The target is a YabP family protein from Caldicellulosiruptor. Its site combines a patch of β-strands and adjoining loops with a loop at the C-terminus, and offers a mix of hydrophobic and charged side chains.

Target sequence: MDERKNLKSKIHSVLIENREKITINGVDDVESFDENNIILVINDELLVIKGFDLRINKINTETGEVFIEGQIYSLEYGESPKKGLLSRLFK

The binder is a nanobody, which starts as: ELQLVESGGGLVQAGGSLTVSCAASGDVDDIYFMGWSRQAPGKERELVAEIGVFGLTNYADTVKGRFTISRDNAKNTLYLQMNSLKPEDTAMYYCAANLLKDGSGGPAHWGQGTQVTVSG

Numbering runs sequentially along each chain, without an antibody scheme. All structures and binding effects here are computed, not measured, and may be mistaken.

In the starting model, binder Val53 and Phe54 in CDR2 lie against target Ile59 and Thr61. Binder Tyr32, Leu100 and Ser104 gather around target Phe33, while the binder's own Phe33 and Glu50 meet target Arg88.

The first mutant, Y32Q+F54N, is predicted to weaken binding. Before the swaps, Tyr32 in CDR1 rests on target Phe33, and binder Phe54 nestles among target Val27, Asp28, Ile59, Thr61, Gly64 and Val66. The mutant has no reliable placement. Small amides probably cover these largely nonpolar surfaces poorly, though the two effects cannot be separated.

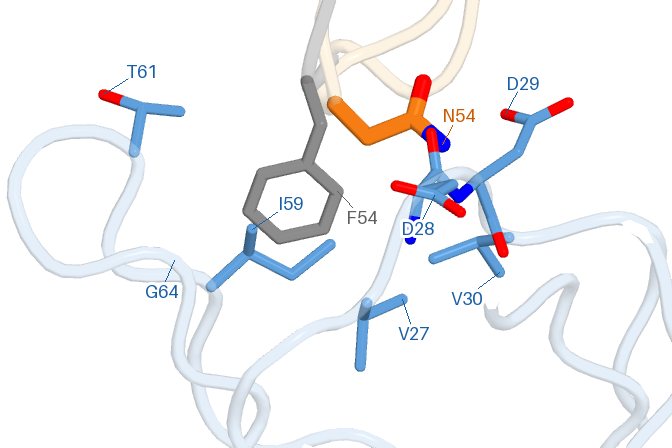
F54N, with the mutant laid onto the earlier design's pose, showing the old side chain in gray, the new in orange, and target residues including Val27, Ile59 and Thr61 in blue. Only one of the repeated predictions is pictured each time, with dashes for its possible hydrogen bonds; the text counts only contacts that most of the models share.

Y59F+S104L is also a poorer predicted binder. Tyr59 in CDR2 has no consistent target contact, whereas Ser104 in CDR3 touches target Ser32 and Phe33 and hydrogen-bonds to the latter's backbone. Leucine is bulkier and has no hydroxyl, making it the likelier culprit, but the modelled complex is too uncertain to confirm that.

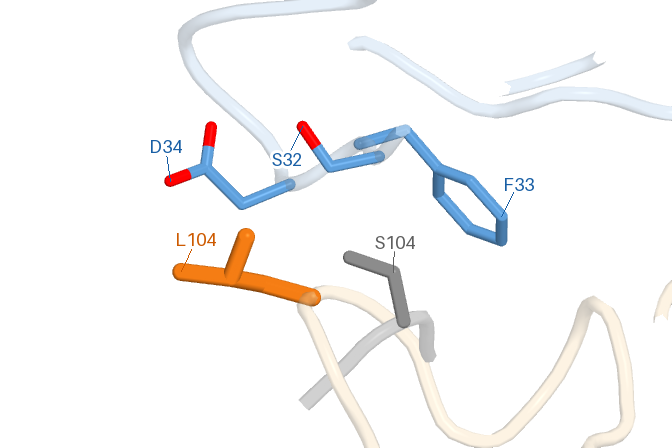
S104L beside target Ser32, Phe33 and Asp34.

With V53Y+F54T, predicted binding is reduced. Both original CDR2 residues lean on target Ile59 and Thr61, and no clear binding mode survives their replacement. An aromatic ring one position earlier apparently cannot stand in for binder Phe54.

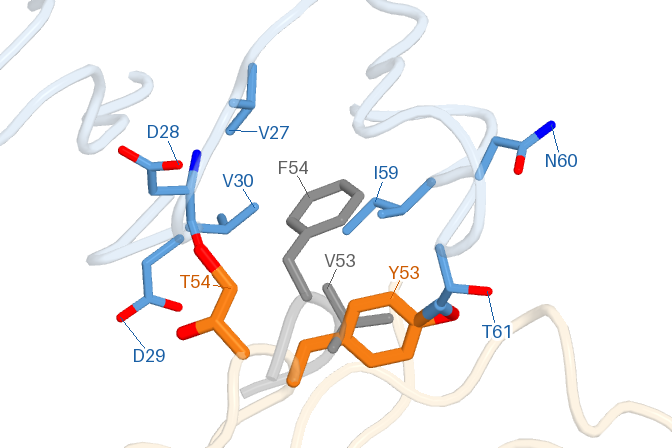
V53Y+F54T with target Val27, Asp28, Ile59 and Thr61.

The modelled interaction gets much weaker with Y32K+V53N. Binder Tyr32 covers target Phe33 and binder Val53 covers target Ile59 and Thr61, but where their replacements sit is unresolved. Burying a charge and an amide against such surfaces would plausibly be costly.

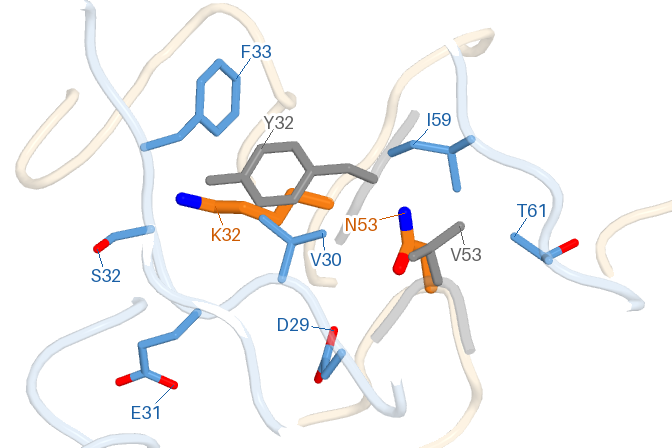
Y32K+V53N near target Val30, Phe33, Ile59 and Thr61.

Y32W+G35S, both in CDR1, leaves predicted binding essentially unchanged. The tryptophan keeps target Phe33, extends to Val30, Ser32 and Arg88, and hydrogen-bonds to the Val30 backbone. Binder residue 35 only grazes target Leu89 either way. Losses in CDR3 may offset the gains: Leu100 leaves target Ile56, and binder Ser104 loses its packing against target Ser32 and Phe33. The starting design remains the parent sequence.

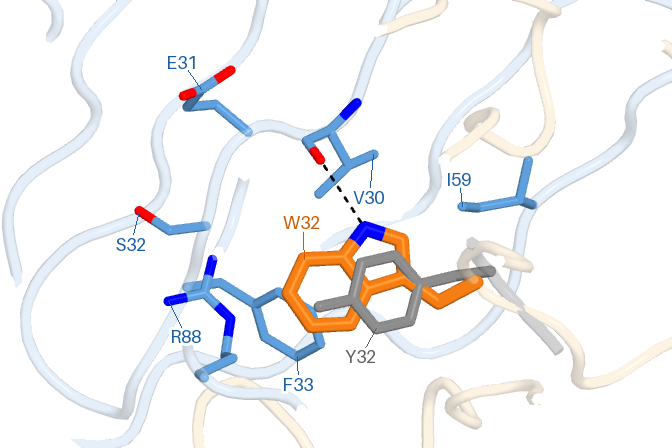
Y32W among target Val30, Ser32, Phe33 and Arg88.

F33L+L100I is predicted to strengthen binding. In CDR1, Leu33 meets target Arg88 and Leu89 just as the phenylalanine does. In CDR3, Ile100 keeps target Ile56 and Ile59 but gives up target Phe33. The contacts do not explain the gain, and neither swap can claim it alone. Both enter the parent sequence.

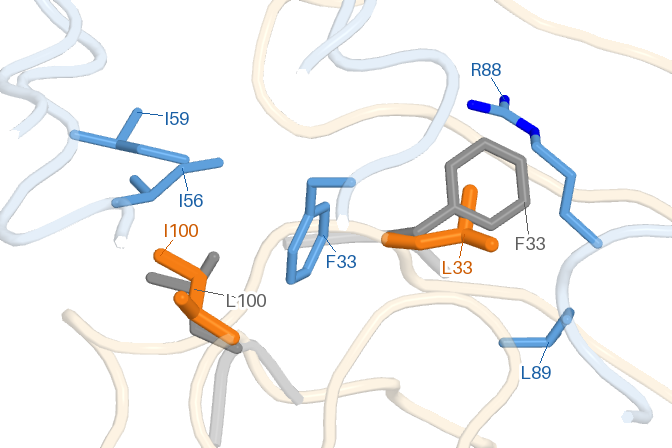
F33L+L100I with target Phe33, Ile56, Ile59, Arg88 and Leu89.

Predicted binding falls sharply with A96I+S104L in CDR3. Binder Ala96 has no stable target contact in the parent sequence, while Ser104 still bonds to the backbone of target Phe33. The mutant cannot be placed with confidence. Leucine again removes a hydrogen-bonding side chain, and isoleucine may add crowding of its own.

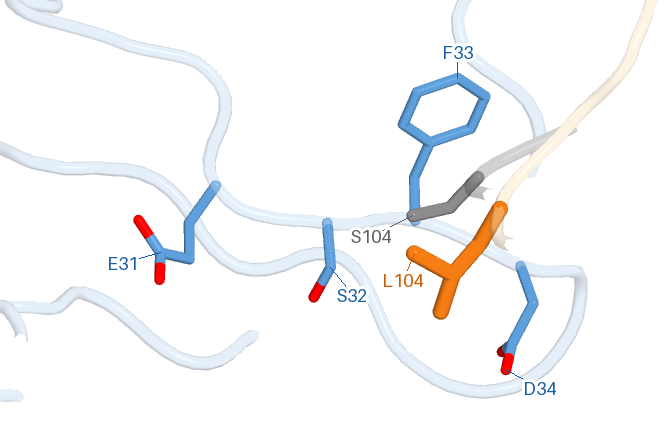
S104L alongside target Glu31, Ser32, Phe33 and Asp34.

E50L in CDR2 makes little difference to predicted binding. The glutamate touches target Leu86 and forms a salt bridge with target Arg88; leucine gives up the bridge and lies against target Leu86, Leu89 and Phe90. Hydrophobic contact seems to repay the lost charge pair. Elsewhere, binder Leu56 picks up target Val41 and binder Ile100 loses target Ile56. The parent sequence keeps Glu50.

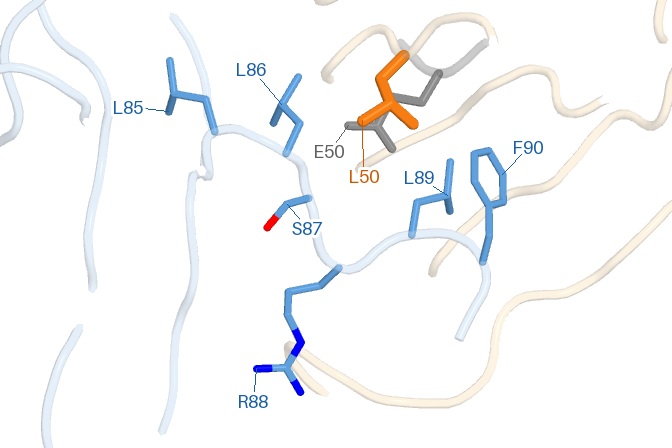
E50L and the target loop from Leu85 to Phe90.

The modelled interaction is likewise about level with G105S. Glycine and serine at this CDR3 position both merely brush target Lys91, so the hydroxyl probably has little to work with. The swap is not kept.

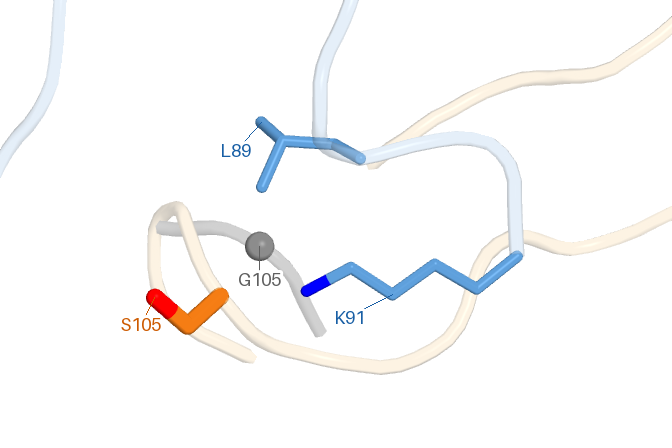
G105S near target Leu89 and Lys91.

I100V is about as good a predicted binder as the parent sequence. The smaller CDR3 side chain holds target Ile56 and exchanges target Ile59 for Phe33, while framework Trp110 loses target Phe90. This hydrophobic patch appears to accept either branched residue, and Ile100 stays.

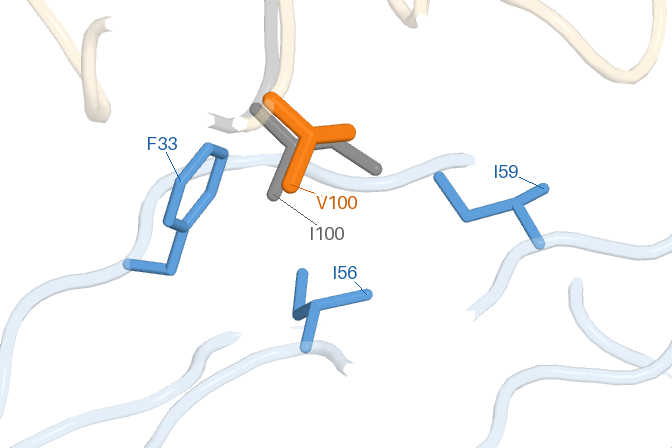
I100V with target Phe33, Ile56 and Ile59.

For I100V+S104D, predicted binding is again effectively unchanged. The valine makes the same exchange as before. Aspartate, like serine, sits against target Ser32 and Phe33 and bonds to the Phe33 backbone, suggesting that a short polar residue suits binder position 104 even when charged. Neither swap is carried forward.

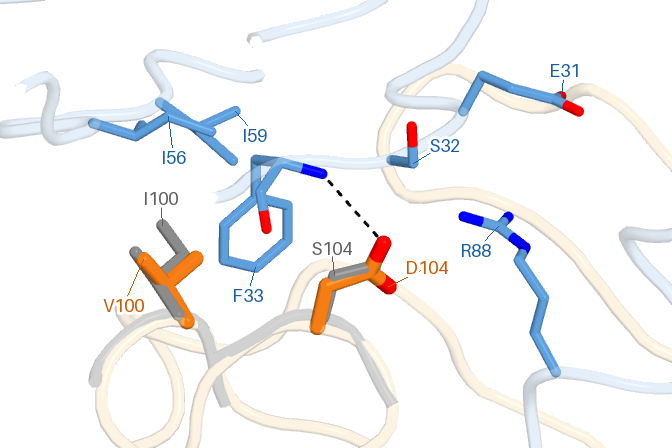
I100V+S104D near target Ser32, Phe33, Ile56 and Ile59.

F54H+S104V is predicted to diminish binding greatly. It puts a more polar ring where binder Phe54 meets target Val27, Ile59 and Val66, and removes the binder hydroxyl beside the backbone of target Phe33. No dependable pose emerges, perhaps because two separate anchors are disturbed at once.

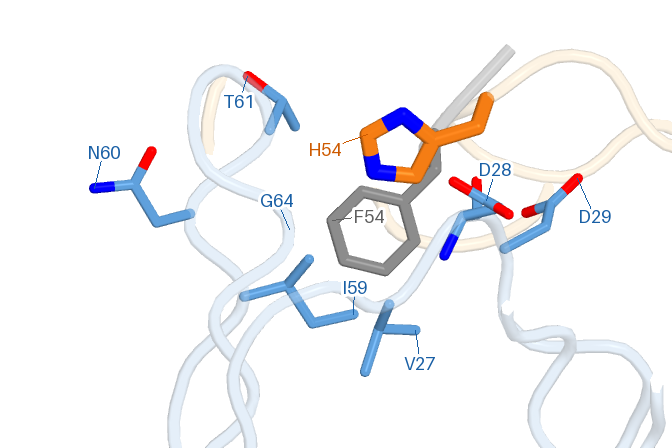
F54H among target Val27, Asp28, Ile59 and Thr61.

With F54H+I100V, the modelled interaction gets weaker. Binder His54 makes a backbone-to-backbone hydrogen bond with target Asp28, bonds to the backbone of target Glu62, and touches target Thr63 and Gly64. However, it abandons the hydrophobic target residues Val27, Ile59 and Val66. Binder Val100 contacts target Phe33, Ile56 and Ile59. Since I100V alone is neutral, histidine is the probable cause: its hydrogen bonds seem not to repay the lost nonpolar packing.

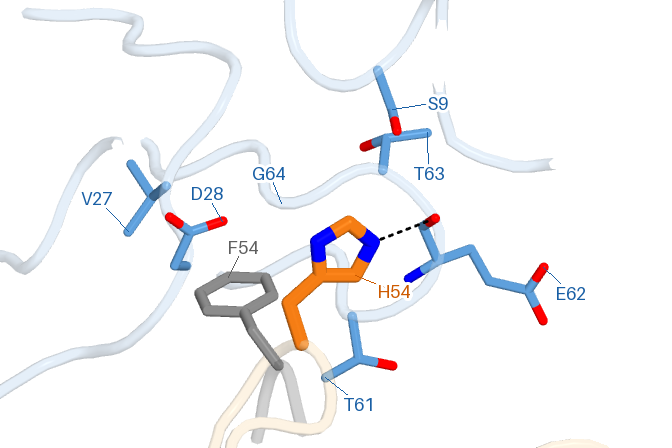
F54H with target Asp28, Glu62, Thr63 and Gly64.

Predicted binding is improved by Y32W+L56A. Binder Trp32 rests on target Val30 and Phe33, as tyrosine does in the current parent sequence, and Ala56 in CDR2 retains leucine's contact with target Asp29. The partners are the same, so any explanation is tentative: the indole may cover its patch more fully, or alanine may sit more comfortably beside a carboxylate. The two swaps join the parent sequence together.

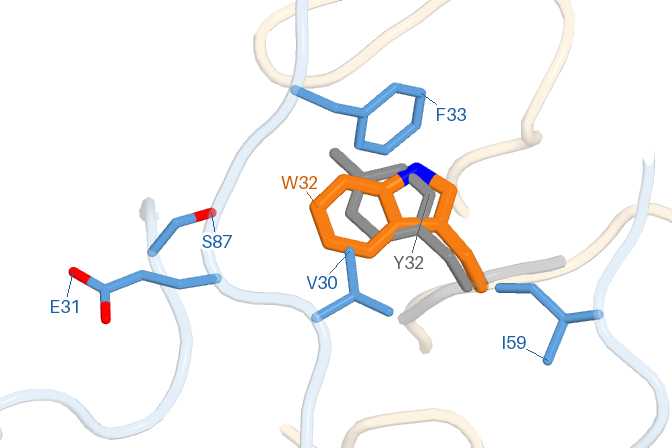
Y32W beside target Val30, Glu31 and Phe33.

I51P+A56K is a far poorer predicted binder. Lysine might seem a natural partner for target Asp29, yet it loses the contact that alanine makes. Binder residue 51 has no lasting target contact in either form, but proline could distort the strand leading into CDR2. Consistent with a shifted loop, binder Val53 leaves target Thr61 for Val30 and a hydrogen bond with Asp29, while binder Phe54 picks up Thr61. Either swap could be responsible.

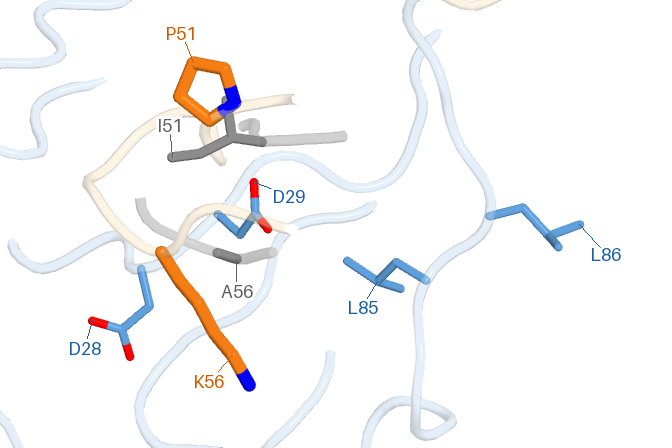
I51P+A56K with target Asp28, Asp29, Leu85 and Leu86.

N98L is predicted to boost binding. Asparagine at this CDR3 position scarcely reaches target Phe90, whereas leucine settles against target Arg88 and Leu89. Framework Ser37 also gains target Phe90, and the backbone of binder Gly106 bonds to target Lys91, although binder Leu47 loses target Leu89. This single swap earns the credit, probably because a nonpolar side chain suits the target's leucine and the aliphatic stem of its arginine. It is kept.

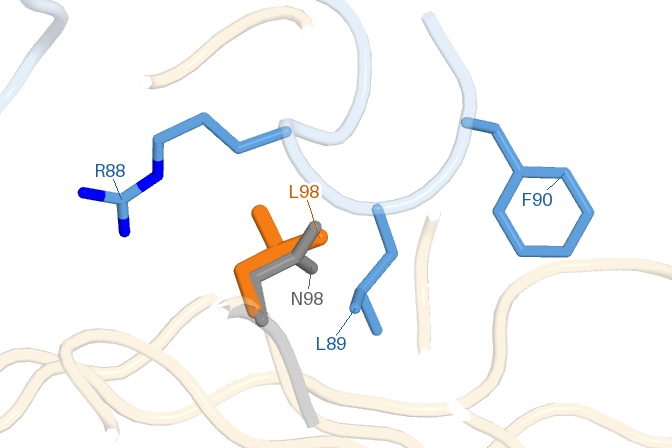
N98L next to target Arg88, Leu89 and Phe90.

The best design overall carries Y32W+F33L+L56A+N98L+L100I. It is a far better predicted binder than the start, with an interface modelled at moderate confidence.

Final sequence: ELQLVESGGGLVQAGGSLTVSCAASGDVDDIWLMGWSRQAPGKERELVAEIGVFGATNYADTVKGRFTISRDNAKNTLYLQMNSLKPEDTAMYYCAALLIKDGSGGPAHWGQGTQVTVSG

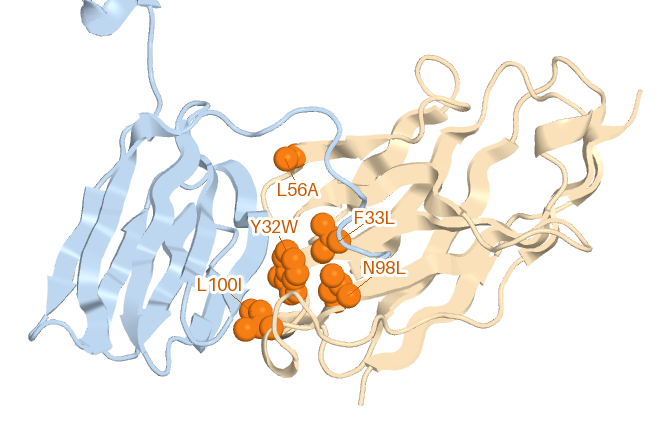
The whole final complex, with the target in pale blue, the binder in pale orange, and side chains that differ from the start as orange spheres.

Over the target's strands, the predictions favor hydrophobic cover. That means binder Phe54 against target Val27, Ile59 and Val66, with binder Val53 beside it, and isoleucine or valine at binder position 100 against target Ile56. They favor an aromatic residue at binder position 32 over target Val30 and Phe33, with tryptophan doing best in company with binder Ala56. Binder position 104 is best kept short and polar, as serine or aspartate, to bond with the backbone of target Phe33.

At the target's C-terminal loop, the favored arrangement places binder Leu33 and Leu98 against target Arg88 and Leu89, with framework residues around target Phe90. Binder position 50 can offer either a salt bridge or hydrophobic packing. The predictions argue against polar replacements for binder Phe54. On the weaker evidence of paired swaps, they also discourage glutamine or lysine at binder position 32, asparagine or tyrosine at 53, leucine or valine at 104, isoleucine at 96, and proline at 51 together with lysine at 56.